Nanobody mutations against a Pseudomonas DUF551 domain-containing protein

The site on this Pseudomonas DUF551 domain-containing protein posed a mixed chemical problem. It was mostly loop, with leucine and methionine side chains lying among charged residues and backbone groups, so a nanobody had to cover greasy surface without leaving polar atoms unpaired. All structures and effects on binding described here were computed, and none was measured.

Target: MSGWIDCLKLMPEVNLNAPKYAQRVRVIAGNSRYVGELEYGTNAYAGRADLHWQQSNGRESVWTPTHWQPLPECPR

Starting nanobody: EVQLVESGGGQVETGGSLRLSCQASGSLDEIPNMAWFRQRPGKEREFVATIRIIDGKTTYGSSVKGRFTISRDNAKSTVYLQMNSLKPEDTAVYYCYAQRPWGNSWGQGTQVTVSS

A model of the two together, with the target as the first chain:
């Protein structure tokens, strides 16, 4: 119905074999208060090997998603 | 908060095998992914293997694929890493890792030493 994926069931898939500066995926994230685009993955520029939610500028997200969905395809 | 306890590390000769265990303090059913990372001497922590709990899908680091196997026993809240055909470059501290939406949990690590 909603197209939302529950983070407790599945997290966004990140290719951890990619080059260390490219281990992120951009998604639509949401919780009960916020919806927005976030990136999920590592951040080698910040020395972070753990997977975490980030803003597009690489700063850690100030809110925690409970759900996510893939970005829509670009319009034709 | 999930607590993770690794065990099974030790010293083994080149070509040998070890099995690591990681026991989680709660049910694995509430942890989307469990994983193993390692930190080799003088290097940053690196990805070794993951298992997706909902369906058991596994993913491996390119340097260990074909030699290492991640598995789980949900009844024991335990994840394993079977390491075969060990090489000196596999010498590292191995860390269990639980991926959760609000944050991650790391074990304390277990040392694996592979001698020539």
């Amino acid at each position: 119905m909603s197209g939302w994926i529950d983070c407790l069931k599945l997290m966004p898939e990140v290719n951890l074999n990619a080059p260390k500066y490219a281990q992120r995926v951009r998604v639509i994230a949401g919780n009960s208060r916020y919806v927005g685009e976030l990136e999920y993955g590592t951040n080698a520029y910040a020395g972070r090997a753990d997977l975490h939610w980030q803003q597009s500028n690489g700063r850690e997200s100030v809110w925690t998603p409970t759900h996510w969905q893939p970005l829509p395809e670009c319009p034709r | 908060e999930v607590q993770l306890v690794e065990s099974g590390g030790g010293q083994v000769e080149t070509g040998g095998s070890l099995r690591l265990s990681c026991q989680a303090s709660g049910s694995l059913d509430e942890i989307p992914n469990m994983a193993w990372f390692r930190q080799r001497p003088g290097k940053e922590r690196e990805f070794v293997a993951t298992i997706r709990i909902i369906d058991g899908k596994t993913t491996y680091g390119s340097s260990v694929k074909g030699r290492f196997t991640i598995s789980r026993d949900n009844a024991k809240s335990t994840v394993y890493l079977q390491m075969n055909s060990l090489k000196p470059e596999d010498t590292a501290v191995y860390y269990c890792y639980a991926q959760r939406p609000w944050g991650n949990s790391w074990g304390q690590g277990t040392q694996v030493t592979v001698s020539s």

Numbering is sequential along each chain. Each mutant was built from and compared with the reference, meaning the best design so far. Mutations always refer to the nanobody.

Arg52Met made predicted binding far weaker. In CDR2, Arg52 had rested against target Leu10, and the mutant could not be placed reliably. Methionine can also cover a leucine, so the arginine's charged tip, near target Glu13, may have mattered.

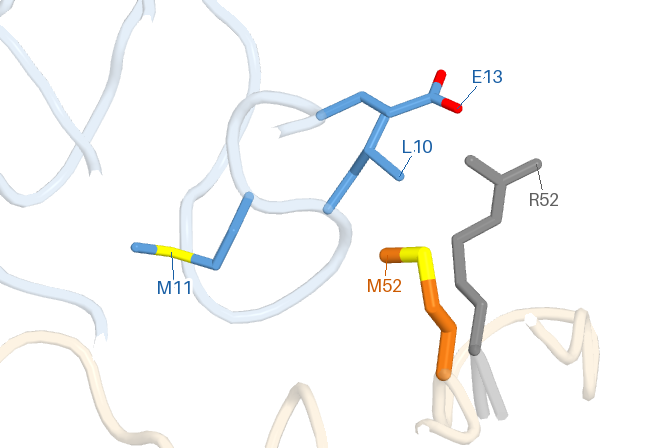
Arg52Met beside target Leu10, Met11 and Glu13, with the old side chain gray, the new one orange and target residues blue. Throughout, dashed lines are the polar contacts of just the one model drawn; only those that persist from model to model count as bonds in the text.

With Arg52Leu, predicted affinity fell steeply. No dependable binding mode emerged, again suggesting that hydrophobicity alone could not replace arginine beside target Leu10.

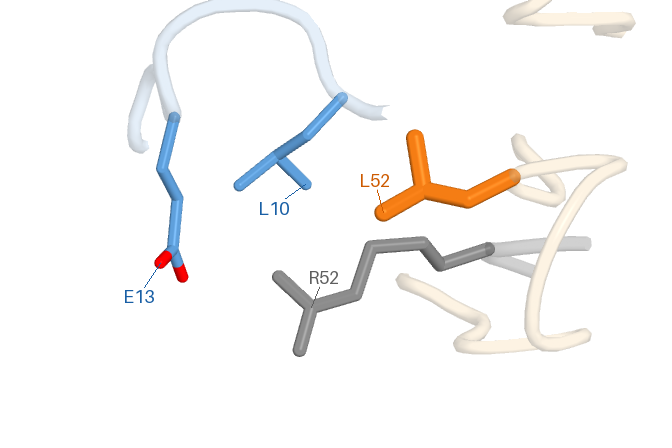
Arg52Leu with target Leu10 and Glu13.

Ile53Lys raised predicted affinity and became the reference. This CDR2 isoleucine had made no lasting contact, whereas lysine hydrogen-bonded to the backbone of target Leu8. A flexible donor reaching a backbone carbonyl plausibly outweighed the loss of the bond from nanobody Asn104 to target Asp50.

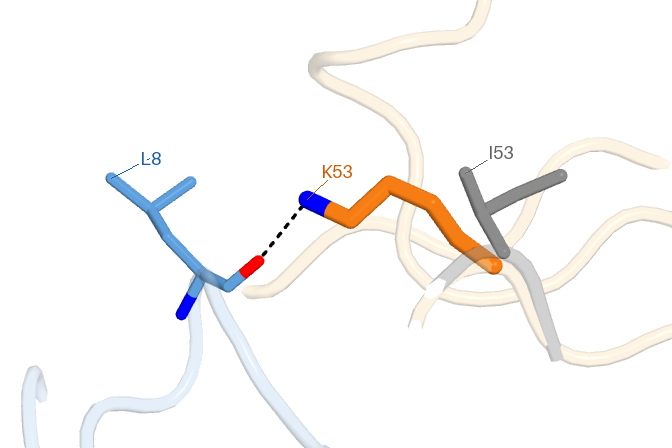
Ile53Lys with target Leu8.

Pro32His was a much poorer predicted binder. The CDR1 proline had sat against target Leu8 and Met11, while histidine lay against Leu10 and Met11 and bonded to the Met11 backbone. Nanobody Trp102 and Asn104 gained contacts, but Arg52 lost target Leu10 and Lys53 lost its backbone bond, so the larger ring may have displaced CDR2.

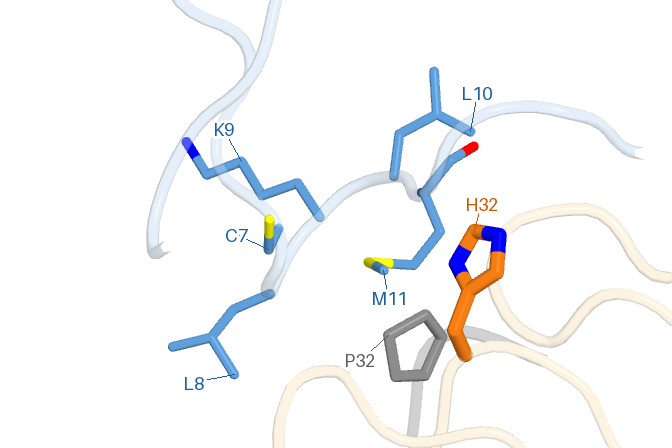
Pro32His with target residues Cys7 through Met11.

Arg100Tyr strengthened predicted binding and was carried forward. The CDR3 arginine had no persistent partner, and tyrosine only grazed target Met11 and Tyr40. The benefit was probably indirect, through loop shape: nanobody Tyr97 now packed against target Leu51, Pro101 made a backbone hydrogen bond to target Trp53, and Asn104 regained its bond to target Asp50.

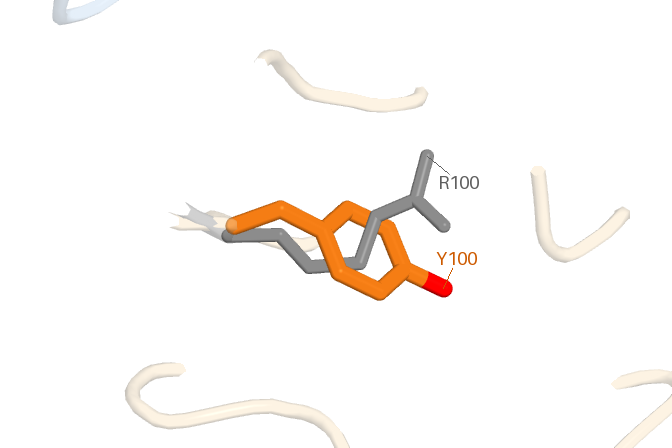
Arg100Tyr, with no target residue near enough to be drawn.

For Ile54Asp/Lys57Asn/Gln99Ser, predicted affinity dropped sharply. In CDR2, Ile54 had leaned on target Lys9 and Lys57 had formed a salt bridge with target Glu13, while Gln99 in CDR3 had packed against and bonded to target Tyr40. The mutant's placement was uncertain, and the loss could not be assigned to any one mutation.

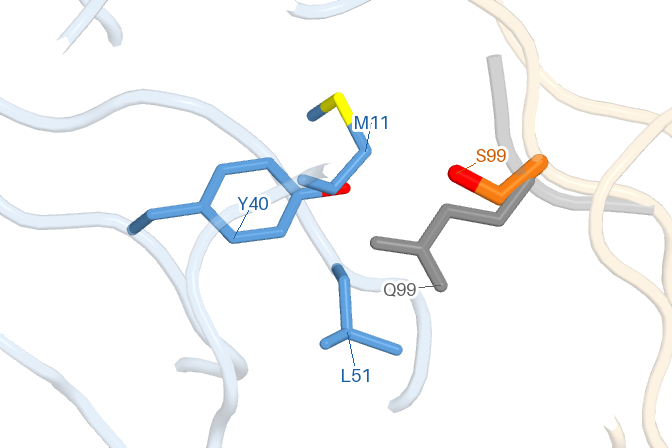
Gln99Ser with target Met11, Tyr40 and Leu51, the mutant laid onto the reference's pose.

Pro101Val gave much weaker predicted binding. Valine kept this CDR3 proline's contacts with target Cys7 and Leu8 but not those with Met11 or Trp53, and nanobody Trp102 came away from target Leu8. In this background, freeing the backbone from the proline ring seemingly cost contacts without replacing them.

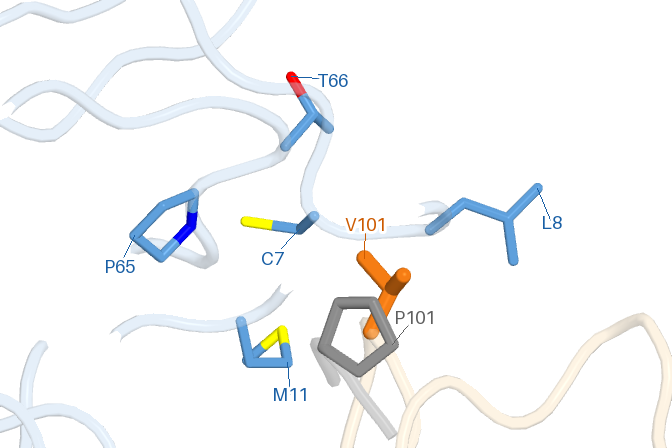
Pro101Val with target Cys7, Leu8, Met11, Pro65 and Thr66.

Tyr97Trp lowered predicted affinity considerably. At the base of CDR3, tyrosine had covered target Asp50 and Leu51 and bonded to the Leu51 backbone. Tryptophan kept only the Leu51 packing, which suggested that its polar group had found no partner in this mutant.

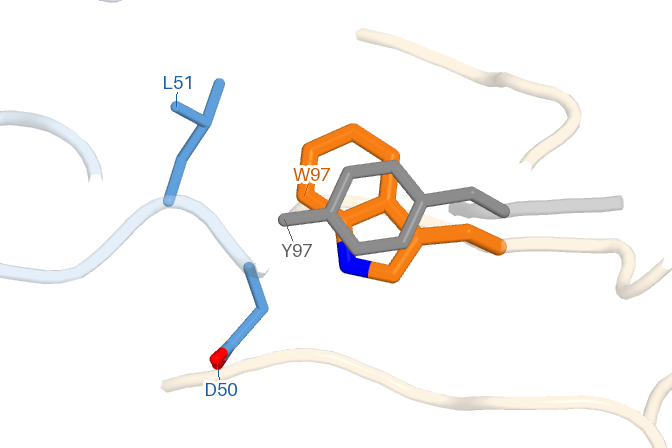
Tyr97Trp with target Asp50 and Leu51.

Tyr97His was a poorer predicted binder, though by a smaller margin. Histidine merely brushed target Asp50 and was probably too short to reach Leu51. The contacts did not explain why it cost less than tryptophan.

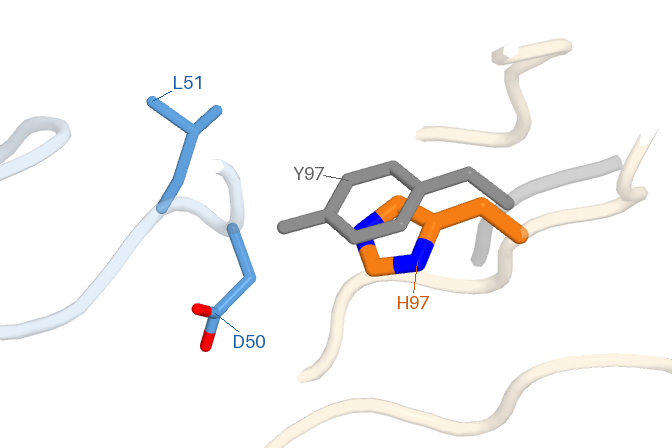
Tyr97His with target Asp50 and Leu51.

Predicted binding was far weaker with Tyr100Pro. The tyrosine's light contacts disappeared, and neighboring Pro101 lost target Met11 and Trp53, although Gln99 gained target Leu51. Consecutive prolines may have forced an unsuitable bend on CDR3.

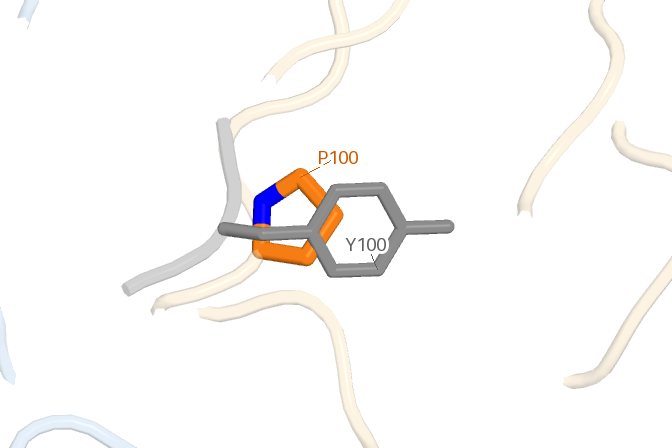
Tyr100Pro, with no target residue close enough to appear.

Pro32Tyr/Thr50Ser/Lys53Gln caused a large fall in predicted affinity. It replaced the proline on target Leu8 and Met11, a CDR2 threonine just touching target Leu16, and the lysine bonded to the Leu8 backbone. With no trustworthy model of the complex, the cause remained unresolved.

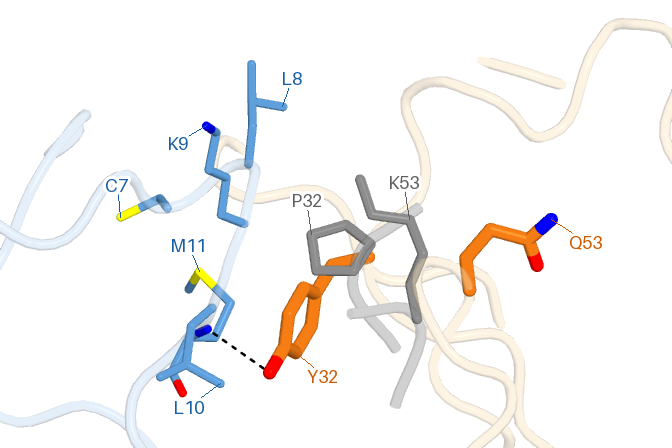
Pro32Tyr and Lys53Gln with target residues Cys7 through Met11.

Pro32Ile/Trp102Met/Asn104Lys was a far poorer predicted binder. Pro32 and the CDR3 residue Trp102 had both covered target Leu8, and Asn104, also in CDR3, had bonded to target Asp50 and the Leu51 backbone. Lysine could in principle pair with Asp50, but the mutant had no convincing pose in which to separate the effects.

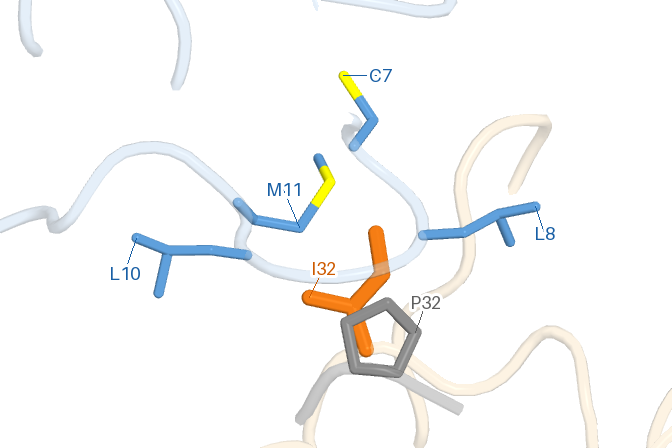
Pro32Ile with target Cys7, Leu8, Leu10 and Met11, the mutant overlaid on the reference's pose.

Pro32Asn also weakened predicted binding greatly and left the nanobody's position uncertain. Together with the histidine result, this suggested that target Leu8 and Met11 were better served by proline's compact, rigid, nonpolar ring than by a polar side chain.

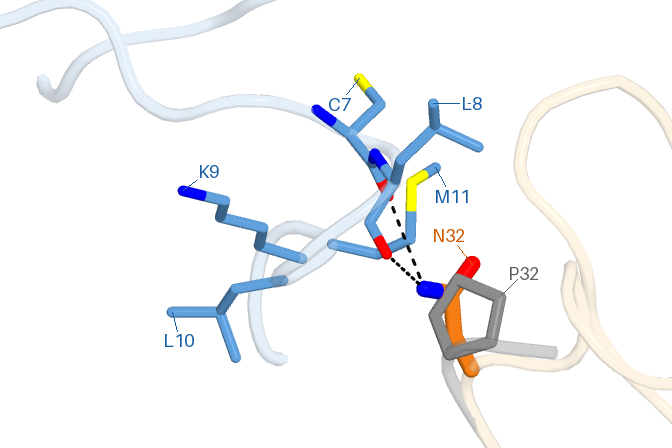
Pro32Asn with target residues Cys7 through Met11.

With Ile31Phe/Lys53Arg/Trp102Phe, predicted affinity fell a long way. Position 31 in CDR1 held no steady contact before or after, arginine failed to keep the lysine's backbone bond, and Phe102 lay against target Thr64 instead of Leu8. Nanobody Gln99 gained target Leu51, but Pro32 lost Leu8, Tyr97 lost Leu51 and Pro101 lost Trp53. The retreat from target Leu8 was a likely contributor, though no single mutation could be blamed.

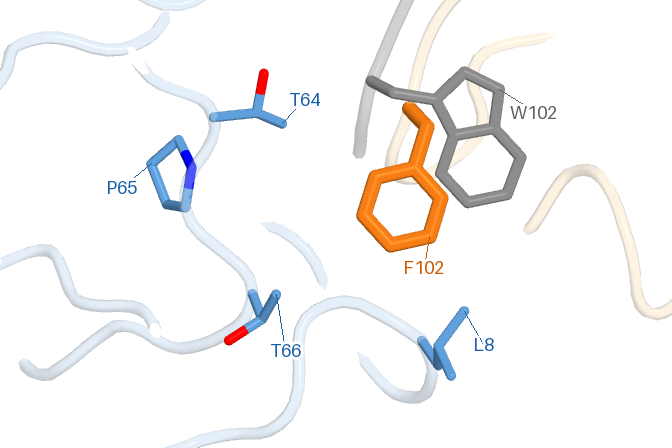
Trp102Phe with target Leu8, Thr64, Pro65 and Thr66.

Ile31Phe/Tyr97Trp/Pro101Val was a better predicted binder and became the reference. Phe31 remained off the target. Trp97 packed against target Asp50 and Leu51 and hydrogen-bonded to Asp50 in place of the Leu51 backbone, while Val101 kept target Cys7 and Leu8 and traded Met11 and Trp53 for Thr66. Framework Phe37 reached target Ala49 and Asp50, and nanobody Ile54 reached target Leu10, although Trp102 left Leu8 and Asn104 lost its Leu51 bond. Since Tyr97Trp and Pro101Val had each been harmful alone, the gain appeared to belong to the combination, perhaps through a slight reseating of the nanobody.

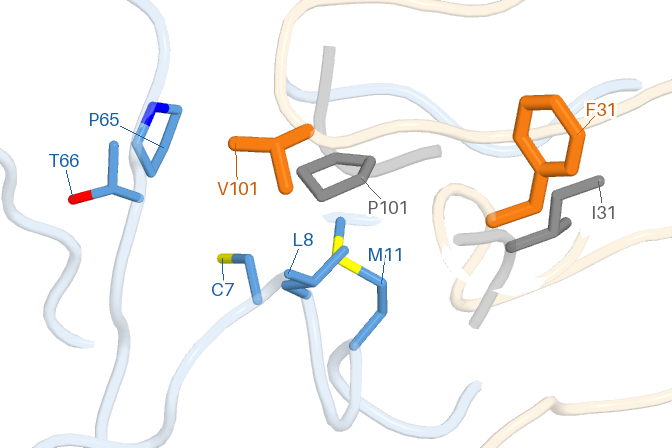
Pro101Val and Ile31Phe with target Cys7, Leu8, Met11, Pro65 and Thr66.

Met34Leu left predicted affinity essentially unchanged and was not kept. Neither side chain at this CDR1 position engaged the target consistently, as suited a neutral exchange of similar nonpolar residues.

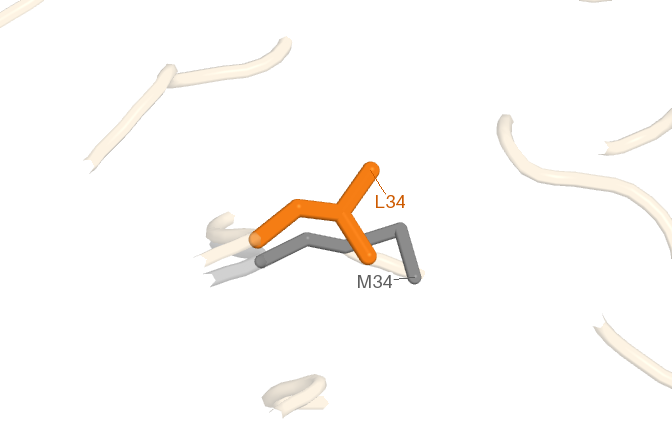
Met34Leu, with no target residue within drawing range.

Val101Trp made predicted binding much weaker. Valine had fitted against target Cys7, Leu8 and Thr66, whereas the mutant yielded no reliable pose. The indole was probably too bulky for that space.

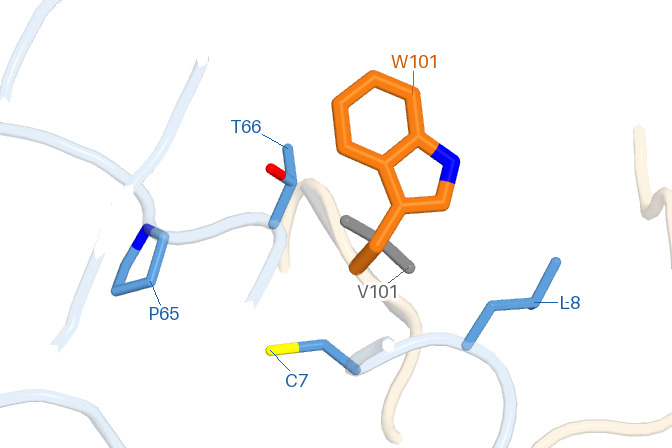
Val101Trp with target Cys7, Leu8, Pro65 and Thr66, the mutant superposed on the reference's pose.

Gln99Ser made little difference to predicted binding, and the reference stood. Glutamine had packed against target Met11 and Tyr40 and bonded to Tyr40, which serine only skimmed. Nanobody Asn104 recovered its bond to the target Leu51 backbone, possibly compensating.

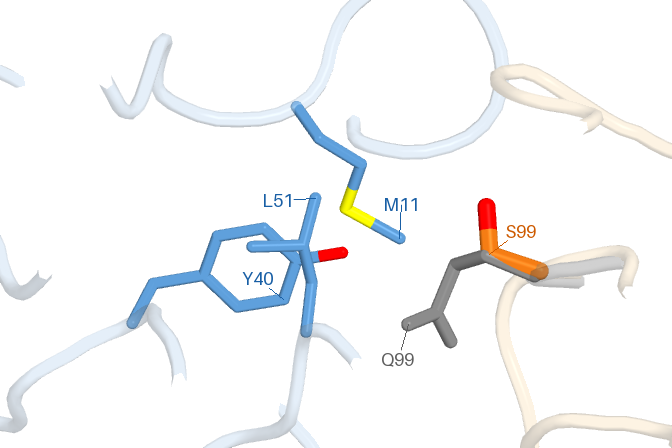
Gln99Ser with target Met11, Tyr40 and Leu51.

The best design overall carried Ile31Phe/Ile53Lys/Tyr97Trp/Arg100Tyr/Pro101Val. It was a far better predicted binder than the starting nanobody, with a confidently modelled interface.

Final nanobody: EVQLVESGGGQVETGGSLRLSCQASGSLDEFPNMAWFRQRPGKEREFVATIRKIDGKTTYGSSVKGRFTISRDNAKSTVYLQMNSLKPEDTAVYYCWAQYVWGNSWGQGTQVTVSS

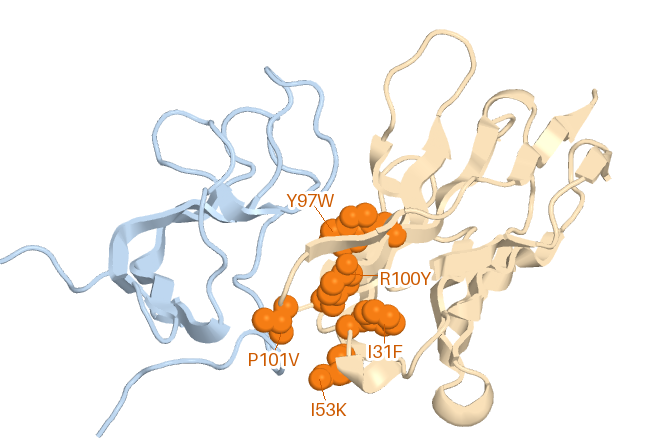
The whole final complex, with the target pale blue, the nanobody pale orange and side chains that differ from the start as orange spheres.

Against the target loop from Cys7 to Glu13, the predictions favored compact nonpolar residues bordered by positive ones. Nanobody Pro32 covered target Leu8 and Met11, Lys53 bonded to the Leu8 backbone, and Arg52 lay on Leu10 and, in the final model, joined Lys57 in pairing with Glu13. Position 101 suited a small residue, proline or valine depending on the other mutations. Opposite target Asp50 and Leu51, the predictions favored a large aromatic at 97 with its hydrogen bond satisfied, and they preferred tyrosine at 100 despite its minimal contact. Framework Phe47, Tyr60 and Ser62 met target Leu16 and Asn17 but were never varied, while positions 34 and 99 tolerated leucine and serine, respectively. The predictions argued against methionine or leucine at 52, replacing Pro32, histidine at 97, proline at 100, tryptophan at 101, and introducing Trp97 or Val101 alone.